Mutation of an antibody Fv against the ATP-dependent DNA helicase RecQ

The target was the ATP-dependent DNA helicase RecQ from Bacteroidota, possibly a single domain of it.

Target sequence (residues cited without a prefix): MSKKNEIEKVDEFIMKSVVNKSGLKVFIIQNIDKKIPLETIAKMKNIDMVDLLQEMETIVSSGTKLNLDYCINDYVDEYDQGDMYDYFDNSESGDLQEAYDLLKENNISHEQFRLMRIKYMSDFAN

Starting Fv (heavy chain H:, light chain L:, each numbered sequentially): VH: EVQLVESGGGLVQPGGSLRLSCAASGFHIYPHAIHWVRQAPGKGLEWVASIWVNSGNTYYADSVKGRFTISADTSKNTAYLQMNSLRAEDTAVYYCARLRPRKKGLPIGFYWGQGTLVTVSS VL: DIQMTQSPSSLSASVGDRVTITCRASQSISNDLAWYQQKPGKAPKLLIYSADILESGVPSRFSGSRSGTDFTLTISSLQPEDFATYYCQQLYDLPYGRYTFGQGTKVEIK

Predicted complex (target, then binder):
């Protein structure tokens, strides 16, 4: 790519990123409040679940709550939820080896773990 | 450390009511299941009720259905057992409990509270 | 409900005896069974989980086994501190969490 095109693309990306992040975050919050399935929210914005989870994590990290009670049982069984919340409650340092052992031993996907962490942050980390 | 502390036991007349509390510390009761297990004097352990705190789903032994209500208040980190229409056969030590964390995907058993005595007598 | 049938209801034994207690589940529960020891005035103490795995700090004279829906707790050489009541508990009842118990076995000194 030419140097001029890279500069214009960076400027356009910065502007789109600022607007898209603000609008996308509001859209996600509103649709979760309406209890819309997460896959549907992702489809409506043409993003995959990894991108949706990343934005949700940013939302809760900034102090905004996401009420995920309506859907969490569709993604994570209740016993896996308990084991992950025990990890979050007791792993202040975020011991990564302990997390990997938990996921491996219980056959928990990285997406399930990330979703549970988002919910934990929303429920308790204000 | 995980702790469960029951309270609210005592002497009550037949037909009366009592509310037991199970105060949790060292963990959040959400999203765990909280269980009540009772033991009549000289008798065995009897599962009484369960609440899945994340869904609000509740389950009861046939012997207490319609008379007992299990609930939870996550803001107080406490579960409750409301006992109505009490009978002499409800006399027991009441334990609250939750599952221990699984090891290698295997269920282990309960963490137990110390128990609280309920005596139903005239 | 999954019914747990425990036998015997009581037994008398001497120090040094081999003691065997059984539980039968009303359906397959995989290995999802725990054994507890309970002494008067105390909450139950976990001995064995997953049918045959010894909990940390429990003496090796305790062992568990499974054959189908039949589960066995064995004390190879009974000690004075082993006179207690023993319970099995099934931990299989997903999604309901109605983890039911055997009726108990009181082990008394002969």
């Amino acid at each position: 790519m030419s140097k001029k095109n890279e500069i214009e693309k960076v400027d356009e990306f910065i502007m789109k990123s600022v607007v898209n992040k603000s609008g996308l975050k509001v859209f996600i919050i509103q649709n979760i409040d309406k209890k819309i399935p997460l896959e549907t929210i992702a489809k409506m914005k043409n993003i995959d679940m990894v991108d949706l989870l990343q934005e949700m994590e940013t939302i809760v990290s900034s102090g905004t709550k996401l009420n995920l009670d309506y859907c969490i049982n569709d993604y994570v069984d209740e016993y896996d939820q308990g084991d992950m919340y025990d990890y979050f409650d007791n792993s202040e340092s975020g011991d990564l080896q302990e997390a990997y052992d938990l996921l491996k031993e219980n056959n928990i996907s990285h997406e399930q773990f990330r979703l549970m962490r988002i919910k934990y942050m929303s429920d308790f980390a204000n | 450390e995980v702790q469960l502390v029951e309270s609210g036991g005592g002497l009550v007349q037949p037909g009366g009511s009592l509310r037991l509390s199970c105060a949790a510390s060292g963990f959040h009761i959400y999203p765990h299941a909280i269980h009540w297990v009772r033991q009549a004097p000289g008798k065995g352990l009897e599962w009484v009720a369960s609440i899945w705190v994340n869904s609000g789903n509740t389950y009861y032994a046939d012997s207490v259905k319609g008379r007992f209500t299990i609930s939870a208040d996550t803001s107080k980190n406490t579960a409750y057992l409301q006992m109505n229409s009490l009978r002499a056969e409800d006399t027991a030590v009441y334990y609250c409990a939750r599952l221990r964390p699984r090891k290698k995907g295997l269920p282990i058993g309960f963490y137990w509270g110390q128990g609280t005595l309920v005596t139903v007598s005239s | 409900d999954i019914q747990m049938t425990q036998s015997p209801s009581s037994l008398s034994a001497s120090v040094g005896d081999r003691v065997t207690i059984t539980c039968r589940a009303s359906q397959s529960i995989s290995n999802d069974l725990a054994w507890y020891q309970q002494k008067p005035g105390k909450a139950p103490k976990l001995l064995i989980y997953s049918a045959d795995i010894l909990e940390s700090g429990v003496p090796s004279r305790f062992s568990g086994s499974r054959s189908g829906t039949d589960f066995t707790l064995t004390i190879s050489s009974l000690q004075p501190e082993d006179f207690a009541t023993y319970y099995c508990q099934q931990l299989y009842d997903l999604p309901y969490g109605r983890y039911t118990f055997g009726q108990g076995t009181k082990v008394e000194i002969k």

All complexes were modeled, and every binding outcome is a prediction drawn from those models rather than a measurement.

Round 1 combined H:R98->M and H:R102->G, and predicted binding was weaker than for the starting parent. In CDR-H3, H:R98 had formed a salt bridge with D86, while H:R102 had paired with D80 and D83 and rested against Y79. The variant could not be placed reliably, plausibly because neither new residue could complement this acidic helix.

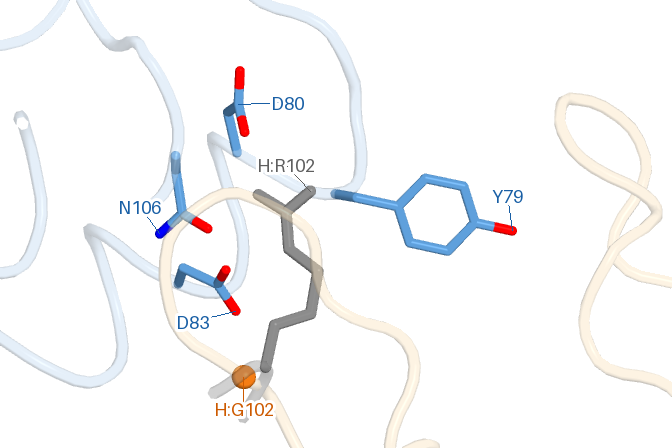
H:R102->G near Y79, D80, D83 and N106, with the variant laid onto the parent's pose, the old side chain gray, the new one orange and target residues blue. Here and below, any dashes link polar atoms that lie close in one sampled model; the text goes by what most predictions agree on, which may be fewer bonds.

In round 2, H:P31->A, H:G105->P and L:Y99->V together reduced predicted binding. H:P31 in CDR-H1 had lain against Q81, G82 and Y85, the H:G105 backbone had hydrogen-bonded to N106, and L:Y99 in CDR-L3 had bonded to Y79. Proline lacks an amide hydrogen and restricts loop shape, but the binding mode was uncertain and no single cause could be assigned.

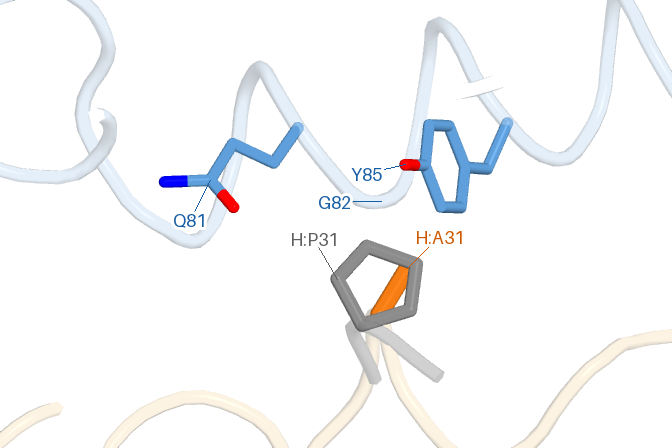
H:P31->A with Q81, G82 and Y85.

Round 3 introduced H:W52->Y and H:R102->W, which made predicted binding much weaker. H:W52 in CDR-H2 had covered E78 and Y79, and tyrosine offered a smaller ring. Tryptophan at H:102 could not reproduce the salt bridges to D80 and D83. No dependable complex emerged, so both explanations remained inferences.

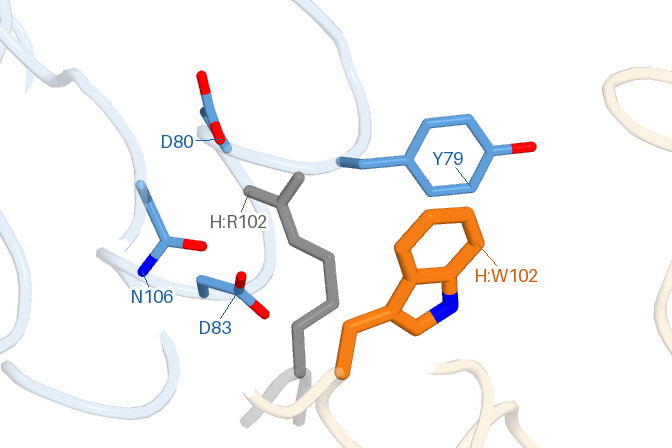
H:R102->W with Y79, D80, D83 and N106.

The round 4 pair, H:H28->R and H:P31->A, was predicted to be harmful. H:H28 in CDR-H1 had hydrogen-bonded to D89 through both backbone and side chain and had contacted F124. Arginine might suit an aspartate, yet the variant's placement was unresolved. Losing either the compact histidine ring or the proline's fit against Y85 could have been responsible.

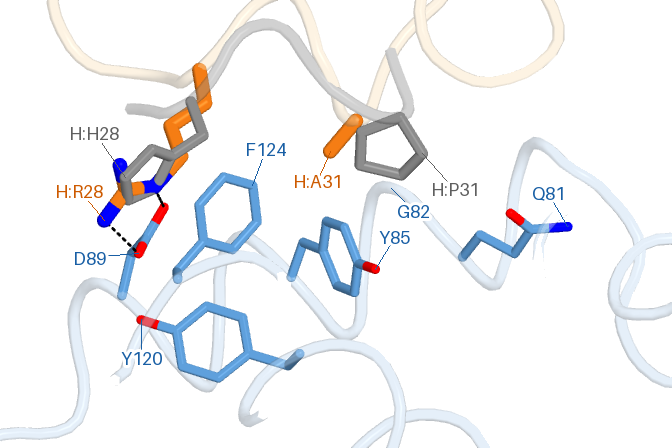
H:H28->R and H:P31->A with Q81, G82, Y85, D89, Y120 and F124.

With H:Y30->S and L:D93->N in round 5, predicted binding was essentially unchanged, and the parent was retained. H:Y30 had packed against Y85 and K119, whereas serine only grazed K119 and D123. Neither residue at L:93 engaged the target steadily. Contacts from H:W52 to Y79 and H:N54 to E78 also lapsed. The H:30 ring thus appeared dispensable, at least in this pairing.

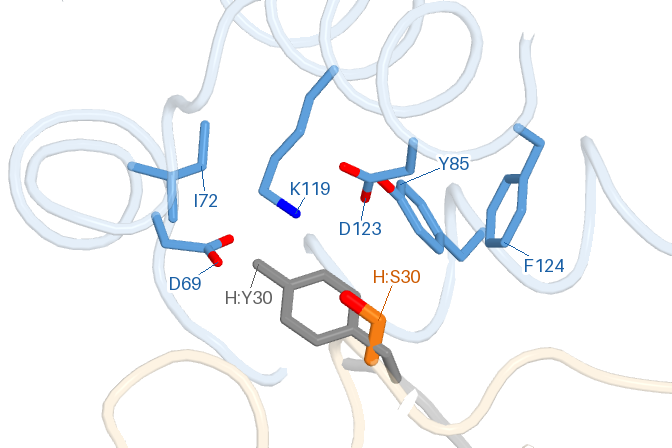
H:Y30->S with Y85, K119, D123 and F124.

Round 6 tested H:P31->I with L:L94->F, and predicted binding fell sharply. The proline had sat against the helix at G82, and L:L94 in CDR-L3 had contacted Y79. Both replacements were bulkier and may have crowded these sites, although no trustworthy model was available to show a clash.

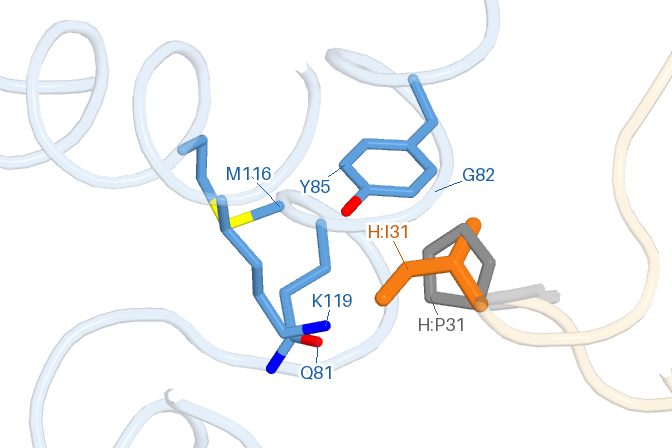
H:P31->I with Q81, G82, Y85, M116 and K119.

In round 7, H:S55->T and H:R102->F were predicted to be very harmful. H:S55 in CDR-H2 had only brushed N73 and E78, so the missing arginine charge near D80 and D83 was the likelier cause. As with glycine and tryptophan at H:102, the Fv found no well-defined position, though each came with a second mutation.

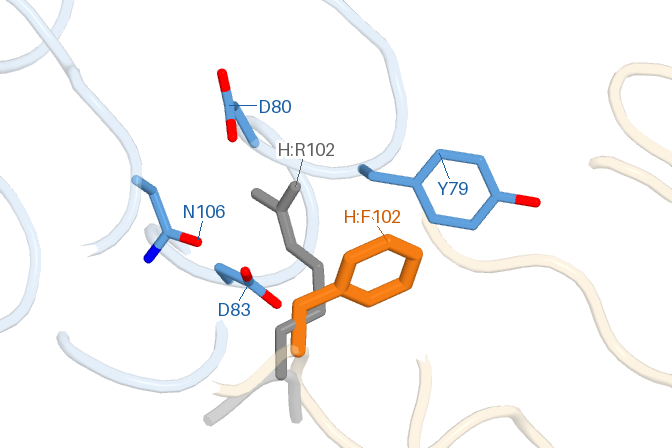
H:R102->F with Y79, D80, D83 and N106.

Round 8 made the single mutation L:P95->K. Predicted binding was stronger, and the variant became the parent. The CDR-L3 proline had made no lasting target contact, whereas lysine formed a salt bridge with E78. A long cationic side chain apparently suited this acidic surface well enough to offset the lost hydrogen bond from L:Y99 to Y79.

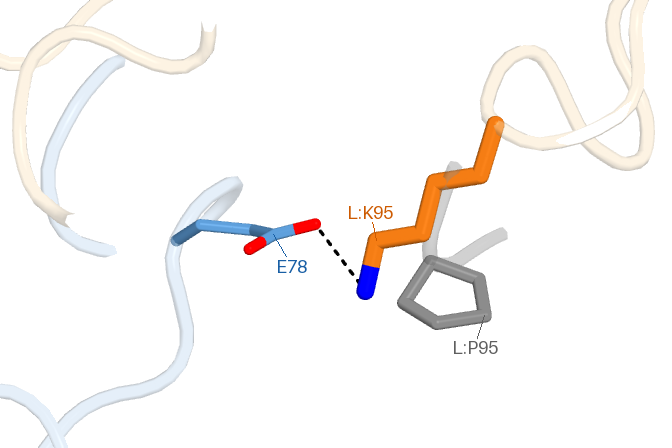
L:P95->K with E78, the earlier binder laid onto the new pose.

In round 9, H:W52->R and H:L99->M weakened predicted binding. Arginine kept contact with E78 and added a salt bridge, but gave up the tryptophan's packing on Y79. Methionine likewise lost the contact that H:L99 in CDR-H3 had made with Y79. That loop also lost contacts with D86, E105 and N106. The added charge seemingly could not repay these losses.

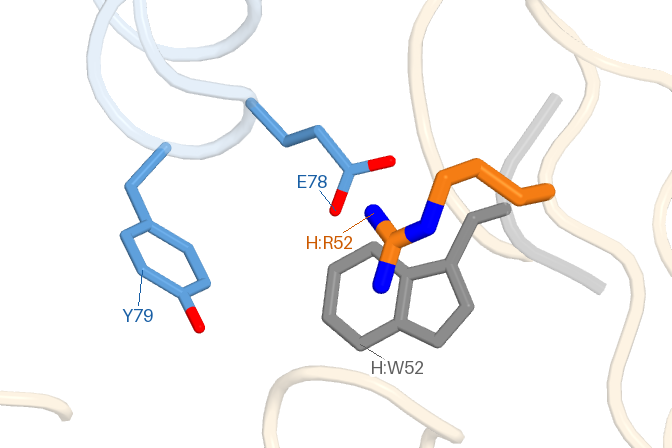
H:W52->R with E78 and Y79.

Round 10 paired H:Y30->F with H:G105->I, and predicted binding was greatly reduced. Phenylalanine preserved the packing against Y85 and K119, and isoleucine, like the glycine, lay only loosely against E105 and N106. Although L:Y99 regained its bond to Y79, H:R102 lost its hold on N106 and H:K104 lost its backbone hydrogen bond to E105. A branched residue replacing flexible glycine may have distorted CDR-H3, but this was not tested alone.

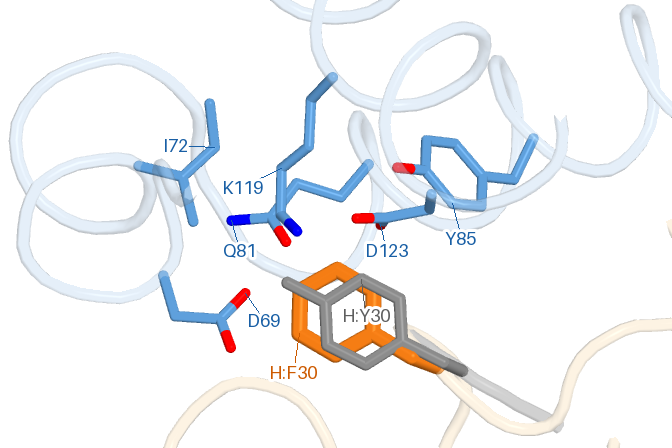
H:Y30->F with Q81, Y85, K119 and D123.

H:G26->R and H:S55->N, in round 11, improved predicted binding and were both carried forward. Before and after mutation, H:26 in CDR-H1 merely skimmed N90, as H:55 did N73. The neighboring H:N54 gained a backbone hydrogen bond to N73 and lost its bond to Q81, while the salt bridge from L:K95 to E78 disappeared. These contacts did not clearly explain the gain.

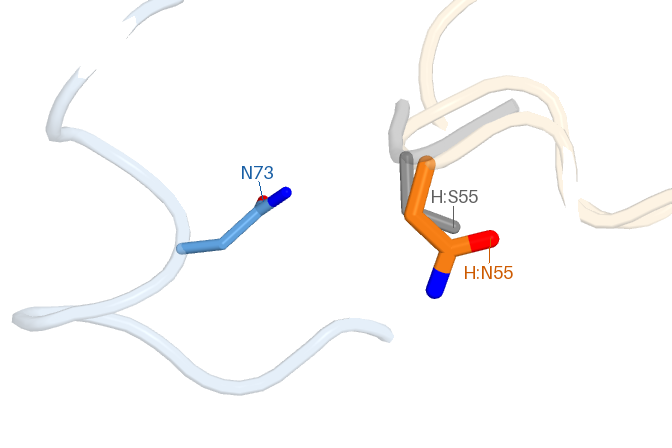
H:S55->N with N73.

Round 12 brought in H:P107->L and L:L94->S. Predicted binding was stronger, giving a new parent. In CDR-H3, leucine reached Y79, which the proline had not steadily contacted. Serine at L:94 kept the leucine's packing and backbone hydrogen bond to Y79 and added a bond of its own. H:R102 also gained a hydrogen bond to the Y79 backbone and packing against D83. Fuller enclosure of Y79 probably helped, although the mutations' shares could not be separated.

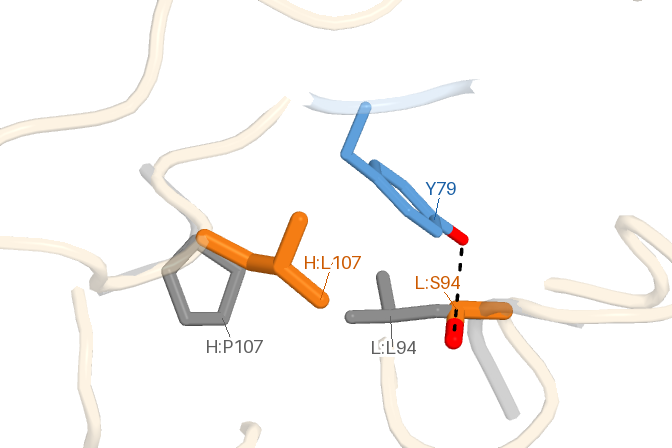
L:L94->S and H:P107->L with Y79.

In round 13, H:A33->D and L:S30->G reduced predicted binding. Neither position, in CDR-H1 and CDR-L1 respectively, held a stable target contact before or after, so direct contacts offered no explanation. An added negative charge facing an acidic target, or altered loop support, may have contributed.

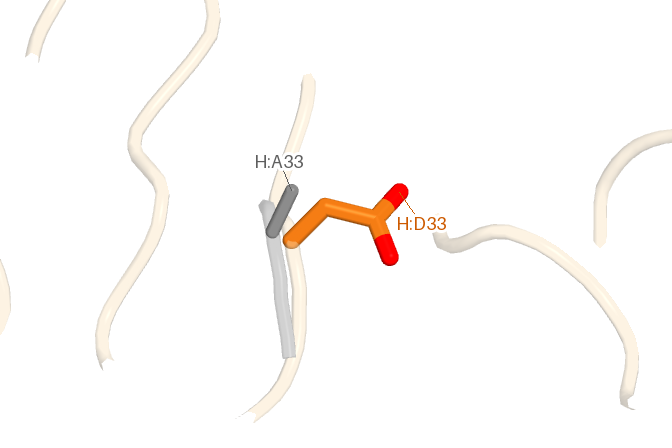
H:A33->D, with no target residue close enough to be drawn.

Round 14 combined H:K104->R, H:I108->V and L:Y99->T. The set was predicted to be helpful and was adopted. In CDR-H3, arginine retained the backbone hydrogen bond to E105 and added packing against it, while H:108 stayed clear of the target. Threonine gave up the bond that L:Y99 had again been making to Y79, but L:K95 settled against E78 and Y79 and bonded to Y79 through its backbone. Hydrogen bonds from H:H32 to D86, H:R102 to the Y79 backbone and the L:S94 backbone to Y79 were lost. The new packing presumably outweighed them, with no one mutation identifiable as the cause.

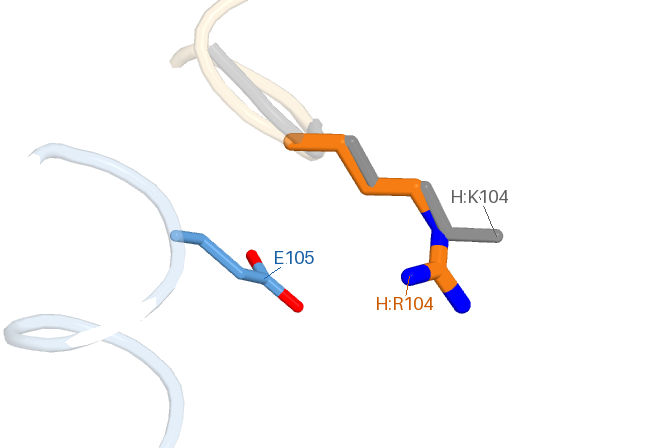
H:K104->R with E105.

The lone mutation of round 15, L:S94->V, was predicted to be harmless but no better, so serine was kept. Valine exchanged the hydrogen bond to Y79 for packing against it. A small side chain apparently could serve here through either polar or nonpolar contact.

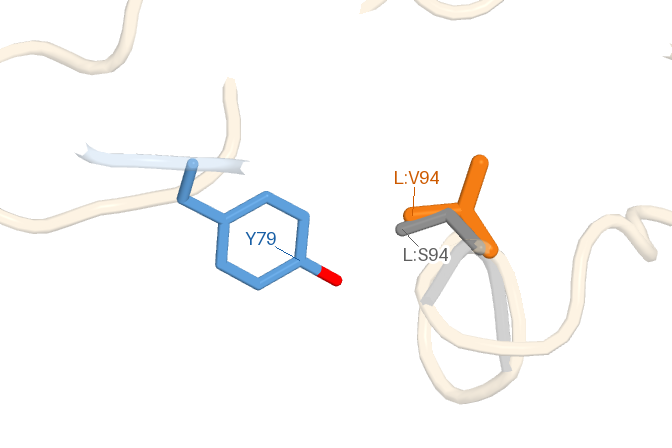
L:S94->V with Y79.

Round 16 introduced H:Y30->A, H:L99->W and H:R104->Y, and predicted binding was far weaker. Alanine lost the contacts with Y85 and K119, and tryptophan scarcely reached Y79, where leucine had packed. Tyrosine preserved the E105 contacts but removed a positive charge. H:N54 traded its backbone bond to N73 for a bond to Q81, H:N55 bonded to E78, and L:K95 no longer packed against E78. Since serine had been tolerated at H:30, poor fit at H:99 or the lost charge seemed more likely causes.

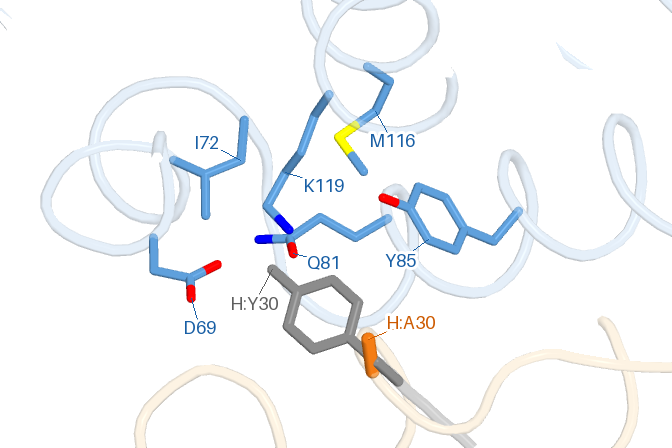
H:Y30->A with Q81, Y85, M116 and K119.

The best design overall was the round 14 variant, with a confidently modeled interface and much stronger predicted binding than the starting Fv. It carried H:G26->R, H:S55->N, H:K104->R, H:P107->L, H:I108->V, L:L94->S, L:P95->K and L:Y99->T.

Final sequence: VH: EVQLVESGGGLVQPGGSLRLSCAASRFHIYPHAIHWVRQAPGKGLEWVASIWVNNGNTYYADSVKGRFTISADTSKNTAYLQMNSLRAEDTAVYYCARLRPRKRGLLVGFYWGQGTLVTVSS VL: DIQMTQSPSSLSASVGDRVTITCRASQSISNDLAWYQQKPGKAPKLLIYSADILESGVPSRFSGSRSGTDFTLTISSLQPEDFATYYCQQLYDSKYGRTTFGQGTKVEIK

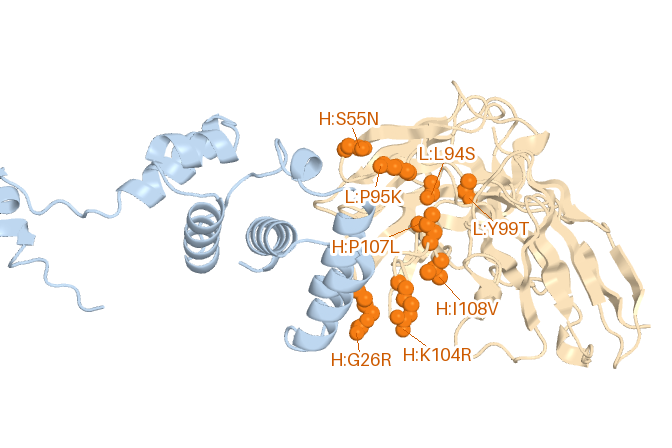
The final complex, with the target pale blue, the binder pale orange and side chains that differ from the start as orange spheres.

Overall, the predictions favored a binder that enclosed Y79 and met the surrounding acidic residues with positive charge. Y79 was held by an aromatic ring at H:52, leucines at H:99 and H:107, a small residue at L:94 and lysine at L:95, which also lay against E78. Arginines at H:98 and H:102 paired with D86 and with D80 and D83, respectively, and a third at H:104 contacted E105. Histidine at H:28 against D89, Y120 and F124, proline at H:31 against Q81, G82 and Y85, and asparagine at H:54 bonded to N73 completed the main contacts.

The predictions disfavored uncharged residues at H:102, replacing H:P31 or H:G105, adding an acid at H:33, placing large rings at H:99 or L:94, and trading Y79 packing for a salt bridge. Each of these was tested only alongside other mutations, so they described unfavorable combinations more firmly than individual residues.